User: One glutamate on my target seems to draw in much of my nanobody. It lies in a loop, and the binder reaches it from two of its own loops. The target is an Lrp/AsnC family transcriptional regulator from Paracoccaceae, possibly just one domain of it. Here are the two chains.

Target sequence: MNCVFVQIRCKPGTAYRVADDITLREIHSELYSTSGDYDLLLKLYIPATEDVGKFINDNIMDIDGIERTLTTLTFKAF

Starting nanobody: QVQLVESGGGLVQAGGSLRLSCAASGRTSSLILMGWFRQAQGKEREFVATINLSRGKTYYTNSVKGRFTISRDDATNTVYLQMNSLKPEDTAIYYCAAARGFHRKYLELPEFYEYWGQGTQVTVSS

Here is the predicted structure of the unmutated complex.
């Protein structure tokens, strides 16, 4: 399993609805609202056999209200 | 490191009930899934039930829905499987399993689970 973080910027007023939509997809370990330039921080565990870009595209990118995402790959948990 | 210890297996007549327990110890705060798999002699390990520890939602294989109930006690890091209306085909070694990840597509796959108990035997006589 590969641990991946996705920061999500939402259209004004949509962050909680976007979070609800993500939750209904049943794909994440953790999801937080955040301050700063992004509205949500999403933690995913992706099977090592999966393409990360395809996984995010297939599971996230059709949710209405998302303006942009920033994906952070991780290498090792300490 | 996470350790899982099962208990509660045994011999029971068809139609009877058993409750399995799985106690987790170690670095348990990162766990998102805890659940049960079973393996009958000569068969592959199969999914039974799991619970999302963050949201409390439960998932079951079709053959146990309405008969088995998975639950948890967060204070003791323990997950339970209440097995009612037991059938001879429920006879198997039952394994507790846990994972840090969650994905609806993968939660039924043994490969998705990182931690495993040693198993407890459940035998249902006809």
């Amino acid at each position: 399993m590969n641990c991946v973080f996705v920061q999500i910027r939402c259209k004004p007023g949509t962050a909680y609805r976007v979070a609800d939509d993500i939750t209904l997809r049943e794909i994440h370990s953790e999801l937080y609202s955040t301050s700063g330039d992004y509205d949500l921080l999403l933690k995913l565990y992706i099977p090592a056999t999966e393409d990360v870009g395809k996984f995010i595209n297939d599971n996230i990118m059709d949710i209405d209200g998302i303006e942009r995402t920033l994906t952070t790959l991780t290498f090792k948990a300490f | 490191q996470v350790q899982l210890v099962e208990s509660g297996g045994g011999l029971v007549q068809a139609g009877g009930s058993l409750r399995l327990s799985c106690a987790a110890s170690g670095r348990t705060s990162s766990l998102i899934l805890m659940g049960w798999f079973r393996q009958a002699q000569g068969k592959e390990r199969e999914f039974v039930a799991t619970i999302n520890l963050s949201r409390g939602k439960t998932y079951y294989t079709n053959s146990v829905k309405g008969r088995f109930t998975i639950s948890r006690d967060d204070a003791t890091n323990t997950v339970y499987l209440q097995m009612n209306s037991l059938k001879p085909e429920d006879t198997a070694i039952y394994y507790c399993a846990a994972a840090r990840g969650f994905h609806r597509k993968y939660l039924e796959l043994p490969e998705f689970y990182e931690y495993w108990g040693q198993g407890t035997q459940v035998t249902v006589s006809s």

Which glutamate is it, and what surrounds it?

Reply: It is E26 of the target. From the binder's CDR2, K57 forms a salt bridge with it and Y59 a hydrogen bond; from CDR3, F102 and R104 lie against it. Further along CDR3, H103 reaches the target's I27, F55 and N59, Y106 reaches P47 and E50, and F112 covers M1. Numbers simply count along each chain as shown, not by an antibody scheme. All structures and binding effects discussed here are computed estimates, and only experiments could confirm them.

User: Round one starts in CDR3. R100 makes a backbone hydrogen bond to the target's S29 and rests on Y45, while F102 sits against E26 and H28. Is this binder improved by R100M + F102I?

Reply: It appears not; predicted binding worsens. The model doesn't settle on a placement for M100 or I102, so their new contacts can't be read. The pair gives up a positive charge and an aromatic ring, and either loss might matter, but nothing here separates them. The starting design remains the baseline.

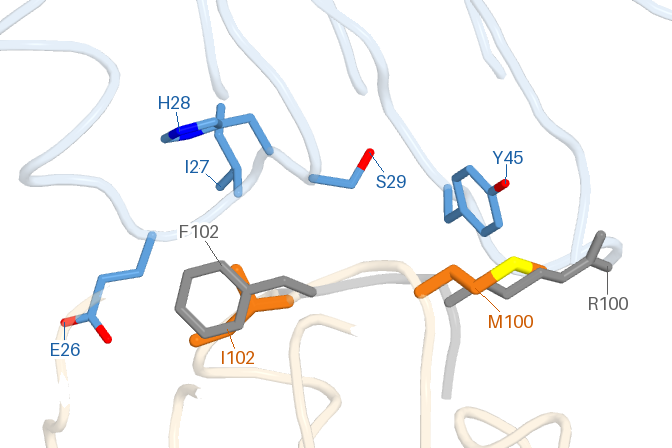
R100M + F102I beside the target's E26, I27, H28, S29 and Y45, with old side chains in gray, new ones in orange and target residues in blue. These views use one predicted model apiece and draw its polar contacts as dashes; the discussion ignores those that don't recur across predictions.

User: Next, I32 in CDR1, which lies against the target's S29, and R55 in CDR2, which touches T23. Is the I32V + R55N variant worth synthesizing if my goal is tighter predicted binding?

Reply: No, it is predicted to bind worse. V32 still covers S29, but N55 no longer holds a steady contact with the target, and Y59 loses its packing against E26. The shorter, uncharged asparagine may simply reach less than arginine does, though the edits came as a pair and can't be judged singly. The baseline is unchanged.

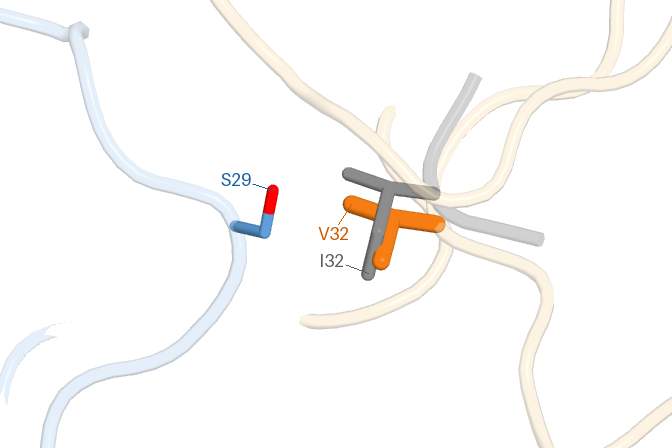
I32V beside the target's S29.

User: Same CDR1 position, different partner. I32 still sits on S29, and F102 on E26 and H28. True or false: relative to the baseline, I32S + F102M would favor binding to the target.

Reply: True, as a prediction. S32 stays against S29. M102 keeps its contacts with E26 and H28 and adds a backbone-to-backbone hydrogen bond with H28, while R100 loses its backbone bond to S29. Methionine is nonpolar like phenylalanine but more flexible, which may help it settle here; the share owed to each edit is unknown. Both edits are carried forward, so the baseline now has S32 and M102.

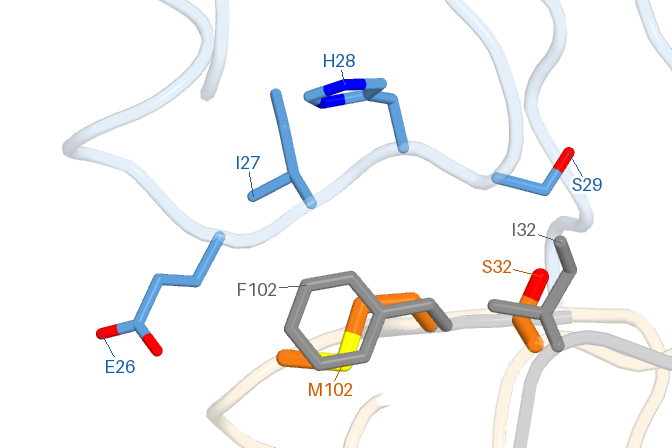
I32S + F102M beside the target's E26, I27, H28 and S29.

User: Now a single edit at the far end of CDR3, where F112 covers the target's M1. Might the F112Y variant be expected to bind the target more poorly?

Reply: No; predicted binding should be similar. Y112 still covers M1, although M102 loses its packing on H28. Tyrosine keeps the aromatic ring, and its added hydroxyl finds no partner on the target, which probably explains the small effect. With nothing gained, F112 stays in the baseline.

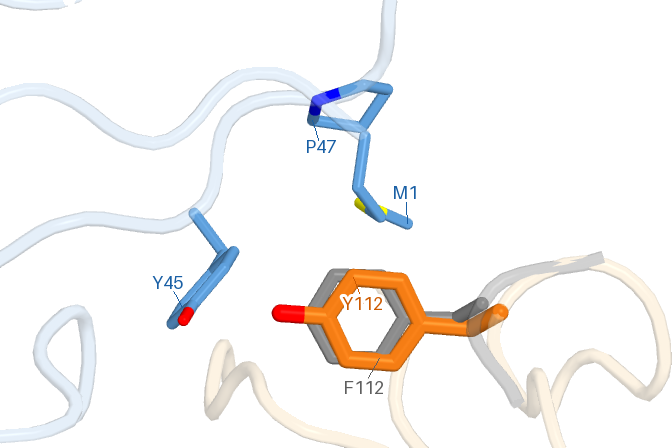
F112Y beside the target's M1, Y45 and P47.

User: Two more CDR3 positions. G101 makes only slight contact with the target's Y45, while Y106 lies on P47 and hydrogen-bonds to E50. Is this binder improved by G101A + Y106H?

Reply: It appears not; binding is predicted to worsen. A101 now rests on M1 and Y45, and S32 gains a hydrogen bond to S29. Against that, H106 has no steady contact with the target, and M102 again loses H28. Histidine is more polar than tyrosine and may suit the proline less well, but the edits can't be told apart. The baseline keeps G101 and Y106.

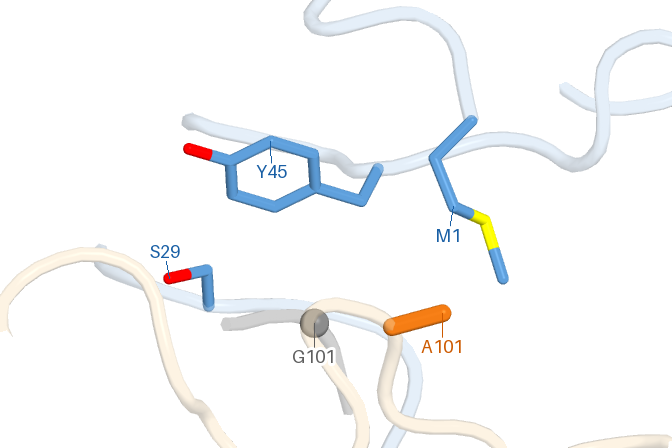
G101A beside the target's M1, S29 and Y45.

User: Back to position 102. M102 sits on E26 and H28, with its backbone bonded to that of H28. A lysine could be drawn to the glutamate's negative charge. Is the M102K variant worth synthesizing if my goal is tighter predicted binding?

Reply: No, it is predicted to bind much worse. No reliable placement emerges for K102, so there is no sign of the attraction you describe. This edit stands alone, so the predicted loss belongs to it. A likely reason is that a charged side chain is costly to place where a nonpolar one was resting. M102 stays in the baseline.

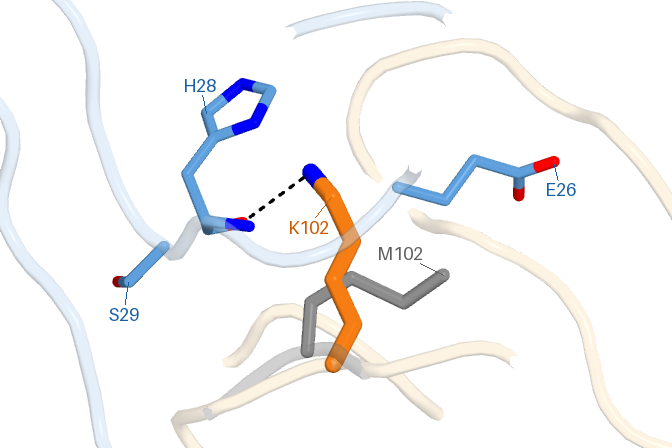
M102K beside the target's E26, H28 and S29.

User: Then position 106 by itself. Y106 still lies on P47 and hydrogen-bonds to E50. True or false: relative to the baseline, Y106L would favor binding to the target.

Reply: True; the prediction is better binding. L106 keeps its place on P47 but gives up the bond to E50, and M102 loses its packing on H28. The gain despite those losses suggests that a nonpolar side chain suits the proline and that the E50 bond isn't essential. L106 joins the baseline.

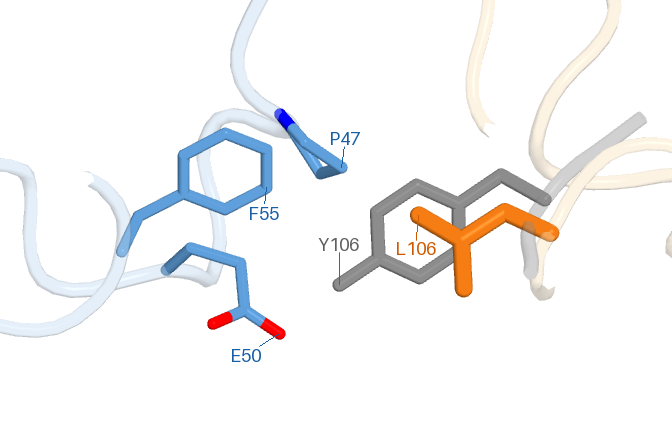
Y106L beside the target's P47, E50 and F55.

User: M102 now sits on E26, and so does R104, which also has a backbone-to-backbone hydrogen bond with it. Might the M102F + R104S variant be expected to bind the target more poorly?

Reply: Yes, much poorer binding is expected. F102 still rests on E26. S104 keeps the backbone bond and the packing, and even adds a hydrogen bond to E26. Yet both K57 and Y59 lose their packing on that glutamate. Swapping arginine for serine also removes a positive charge facing a negative one, a plausible cost, but the pair leaves the blame open. The baseline doesn't change.

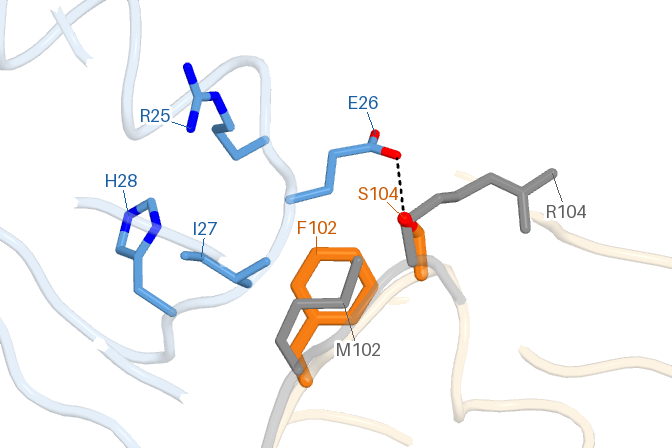
M102F + R104S beside the target's R25, E26, I27 and H28.

User: Consider Y59, which rests on E26 and hydrogen-bonds to it, together with F112, which covers M1 and P47. Is this binder improved by Y59V + F112L?

Reply: It appears not; predicted binding worsens by a wide margin. Neither V59 nor L112 gets a dependable placement. Valine can't replace tyrosine's side-chain hydrogen bond, and leucine lacks phenylalanine's ring, so either edit could contribute. Y59 and F112 both stay in the baseline.

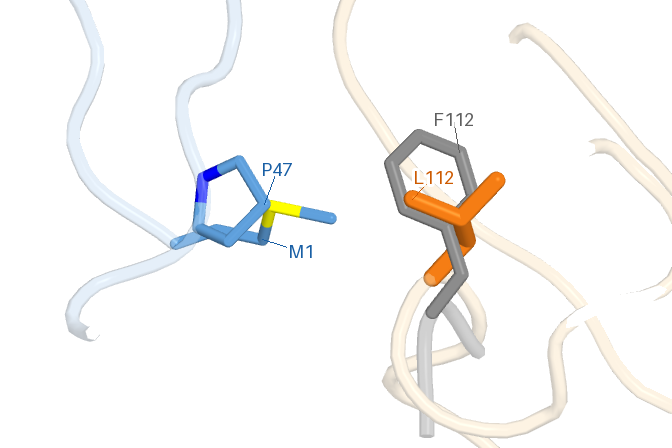
F112L, laid onto the earlier design's pose, beside the target's M1 and P47.

User: Y59 again, with the same hold on E26, now paired with G101, which only grazes Y45. Is the Y59I + G101S variant worth synthesizing if my goal is tighter predicted binding?

Reply: No, it is predicted to bind far worse. The model gives no trustworthy position for I59 or S101. Isoleucine, like valine, has no hydroxyl to bond with E26, which may be part of the cost, though the glycine edit can't be excluded. The baseline is as before.

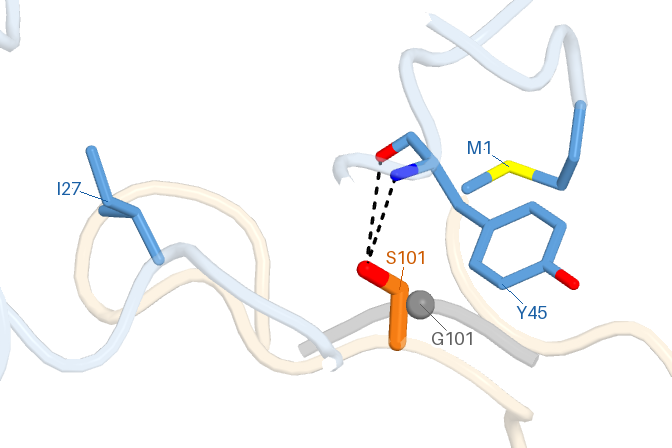
G101S beside the target's M1, I27 and Y45.

User: Another pair at 102 and 104. M102 lies on E26; R104 does too, with its backbone bonded to that of E26. True or false: relative to the baseline, M102F + R104A would favor binding to the target.

Reply: False; it is predicted to disfavor binding strongly. Neither new residue is placed with confidence. Alanine is small and uncharged, so it can't offer E26 the attraction an arginine can, but F102 came along with it and the pair can't be divided. M102 and R104 remain in the baseline.

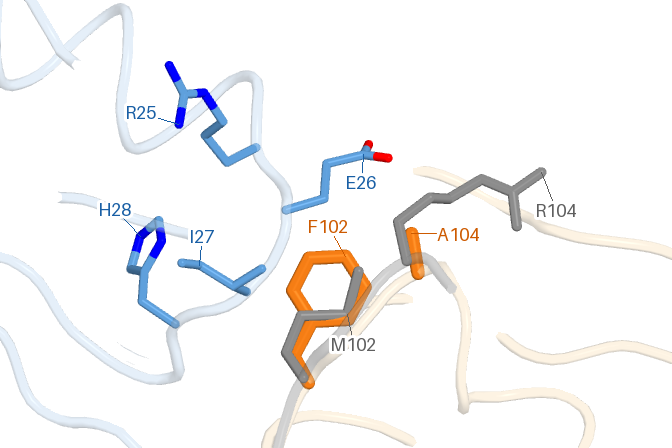
M102F + R104A beside the target's R25, E26, I27 and H28.

User: Now the salt bridge itself. K57 pairs with E26 and rests on it, while E111, late in CDR3, has no steady contact with the target. Might the K57G + E111Y variant be expected to bind the target more poorly?

Reply: No; it should bind better, according to the prediction. G57 touches nothing steadily, so the salt bridge is gone. In exchange, Y111 settles on P47, and the side chain of R55 gains a hydrogen bond to the backbone of H28. An aromatic ring against a proline is a favorable match and may help, but the two edits were only tried together. Both carry forward, so the baseline now has G57 and Y111.

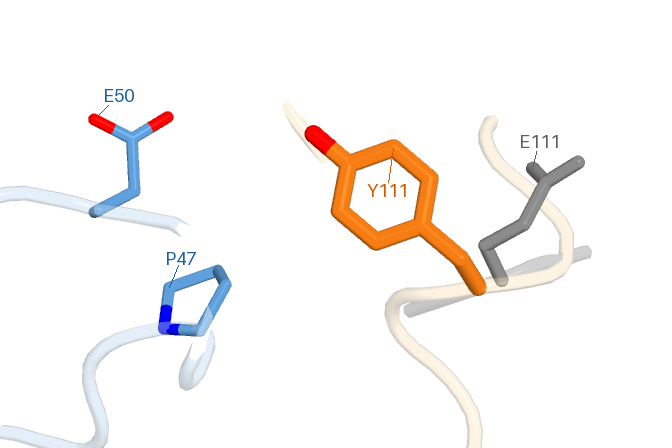
E111Y beside the target's P47 and E50.

User: R100 rests on the target's Y45, and F112 on M1 and P47. Is this binder improved by R100G + F112M?

Reply: It appears not; binding is predicted to worsen greatly. No clear placement comes out for G100 or M112. Glycine has no side chain to lay on Y45, and methionine has no aromatic ring, so each edit removes something; which one matters more is unknown. The baseline stays put.

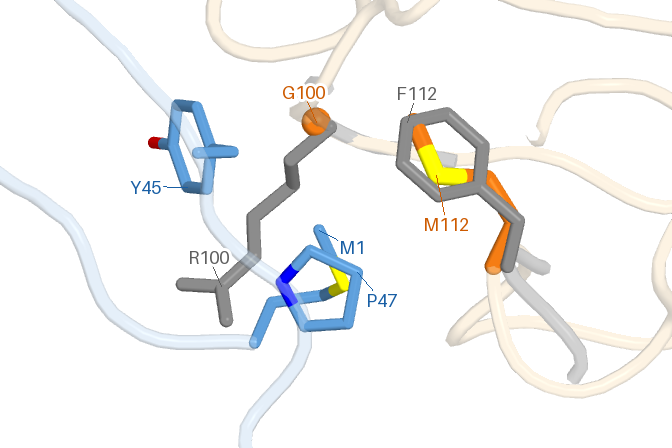
R100G + F112M beside the target's M1, Y45 and P47.

User: Position 102 alone again. M102 rests on E26 and shares a backbone-to-backbone hydrogen bond with H28. Is the M102W variant worth synthesizing if my goal is tighter predicted binding?

Reply: No, it is predicted to bind far worse. W102 stays on E26, and its side chain forms a hydrogen bond to that residue's backbone. However, the backbone bond with H28 disappears, and Y59 loses its packing on E26. Tryptophan is large and rigid, and may disturb its surroundings more than its new bond repays. M102 stays in the baseline.

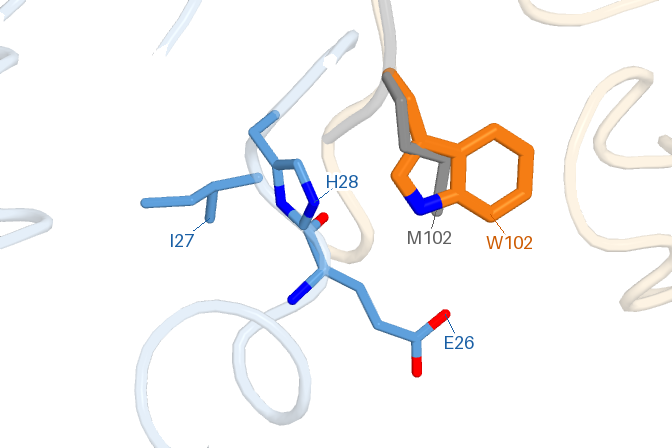
M102W beside the target's E26, I27 and H28.

User: Next, R100, still resting on Y45, and G101, which scarcely meets it. True or false: relative to the baseline, R100Y + G101M would favor binding to the target.

Reply: False; the prediction is much weaker binding. Y100 and M101 both lack a reliable placement, so the contacts don't explain the result. Putting a long side chain where glycine had none may cause crowding, but the tyrosine edit is equally a suspect. The baseline keeps R100 and G101.

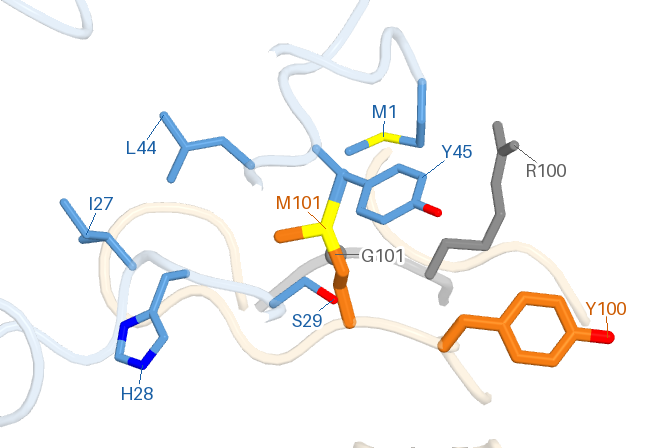
R100Y + G101M beside the target's M1, I27, H28, S29, L44 and Y45.

User: R104 holds E26 through packing and a backbone-to-backbone bond, and F112 covers M1 and P47. Might the R104I + F112N variant be expected to bind the target more poorly?

Reply: Yes, far poorer binding is expected. Neither I104 nor N112 is placed convincingly. Isoleucine brings no charge to face E26, and polar asparagine is a poor stand-in for a nonpolar ring over M1 and P47. Either could be costly, and they can't be separated. The baseline is unchanged.

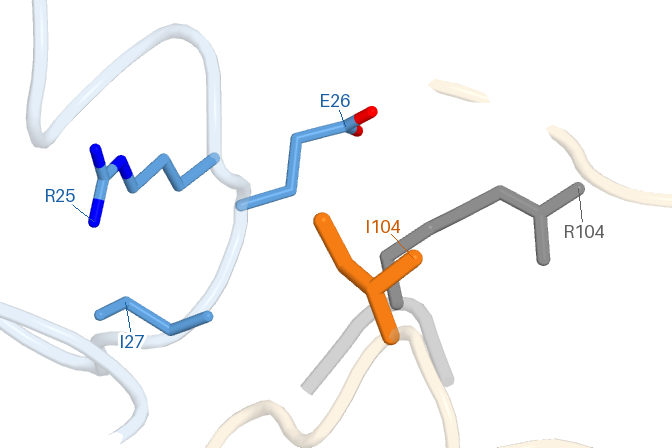
R104I, laid onto the earlier design's pose, beside the target's R25, E26 and I27.

User: That leaves me curious about phenylalanine at 102 with nothing else altered. M102 still rests on E26, with its backbone bonded to H28's. Is this binder improved by M102F?

Reply: It appears not; predicted binding worsens sharply. F102 keeps its contact with E26, but the backbone bond with H28 is lost, and so is Y59's packing on E26. With a single edit, the loss can be assigned to it: in this baseline, the stiffer aromatic ring seems to fit less well than flexible methionine. M102 stays.

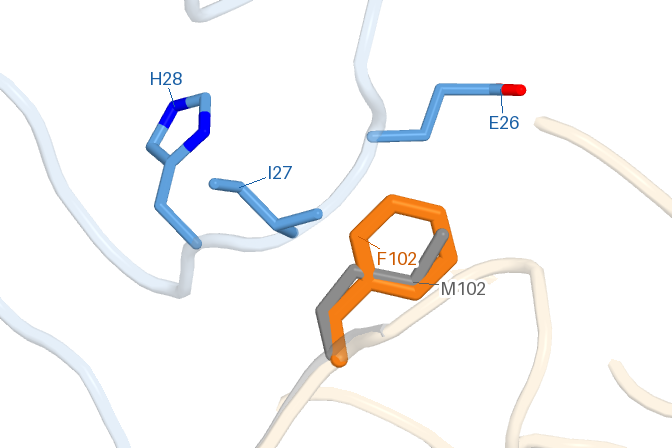
M102F beside the target's E26, I27 and H28.

User: What about Y59, which rests on E26 and hydrogen-bonds to it, alongside R100 on Y45? Is the Y59F + R100Y variant worth synthesizing if my goal is tighter predicted binding?

Reply: No, it is predicted to bind worse. F59 still lies on E26 but without the hydrogen bond, Y100 still lies on Y45, and F112 loses its contact with P47. The missing hydroxyl at 59 is a reasonable suspect, though the loss of arginine's charge at 100 can't be ruled out. Y59 and R100 stay in the baseline.

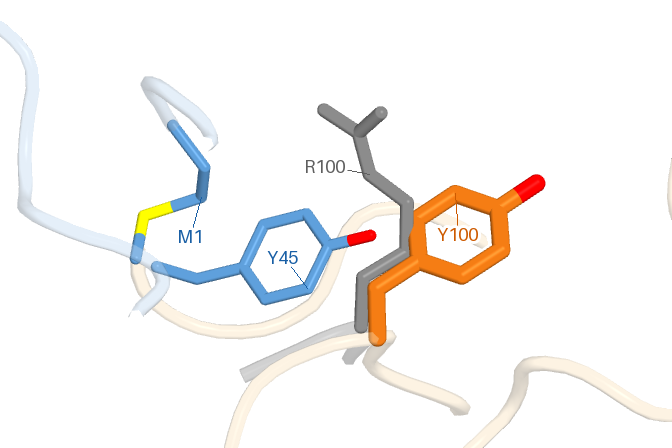
R100Y beside the target's M1 and Y45.

User: Now S54 in CDR2, which has no steady contact with the target, and E114, near the end of CDR3, which rests on M1. True or false: relative to the baseline, S54P + E114Y would favor binding to the target.

Reply: False; it is predicted to disfavor binding strongly. Neither P54 nor Y114 has a dependable placement, so the contacts offer no explanation. Proline is rigid and could disturb its loop, but that is only a guess, and the tyrosine is just as open to blame. The baseline keeps S54 and E114.

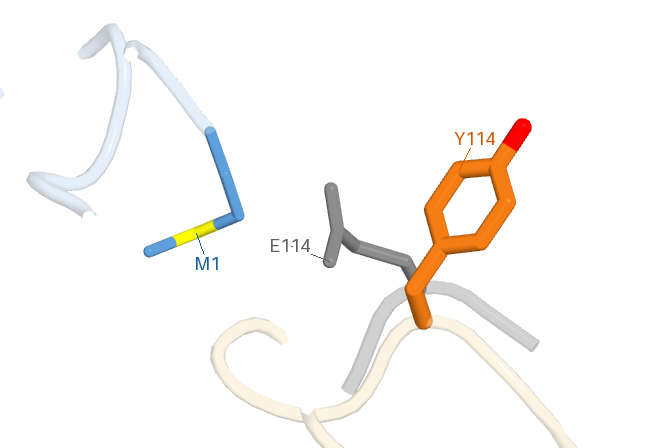
E114Y beside the target's M1.

User: So which design stands at the end, and how does it compare with the start?

Reply: The best is the baseline that came out of K57G + E111Y. It carries I32S, K57G, F102M, Y106L and E111Y, and is predicted to bind far better than the starting nanobody.

Final nanobody: QVQLVESGGGLVQAGGSLRLSCAASGRTSSLSLMGWFRQAQGKEREFVATINLSRGGTYYTNSVKGRFTISRDDATNTVYLQMNSLKPEDTAIYYCAAARGMHRKLLELPYFYEYWGQGTQVTVSS

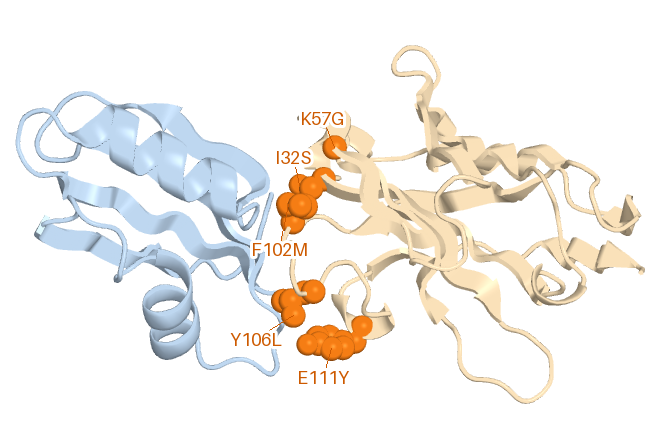
The whole final complex, with the target in pale blue, the binder in pale orange and the side chains that differ from the start as orange spheres.

User: What does this target want from a binder, then?

Reply: Around E26, the predictions favor methionine at 102. Lysine, tryptophan and phenylalanine each look far worse there when tried alone on a methionine baseline, so a charge or a bulky ring is best avoided. Y59 is worth keeping for its hydrogen bond and packing: valine, isoleucine and phenylalanine all appear in losing pairs, though never alone. R104 also looks worth keeping, with more doubt, since serine and alanine were tried only beside the unfavorable M102F, and isoleucine only beside F112N. The K57 salt bridge seems dispensable, at least when Y111 arrives as it leaves.

Around P47 and M1, the predictions favor nonpolar and aromatic side chains. Leucine at 106 beats tyrosine on its own, even without the bond to E50. Y111 adds a ring over P47, but its predicted benefit is known only together with G57. At 112, phenylalanine and tyrosine look equivalent; leucine, methionine and asparagine were seen only in losing pairs.

Elsewhere, the safer choices are R100 against Y45 and a bare glycine at 101, since every replacement tried at either falls in a losing pair. R55, which ends up bonded to the backbone of H28, also merits keeping, though its one replacement came with another edit. Serine at 32 is supported only alongside M102. H103, with its hold on I27, F55 and N59, was never varied, so its contacts suggest a role that no edit has tested.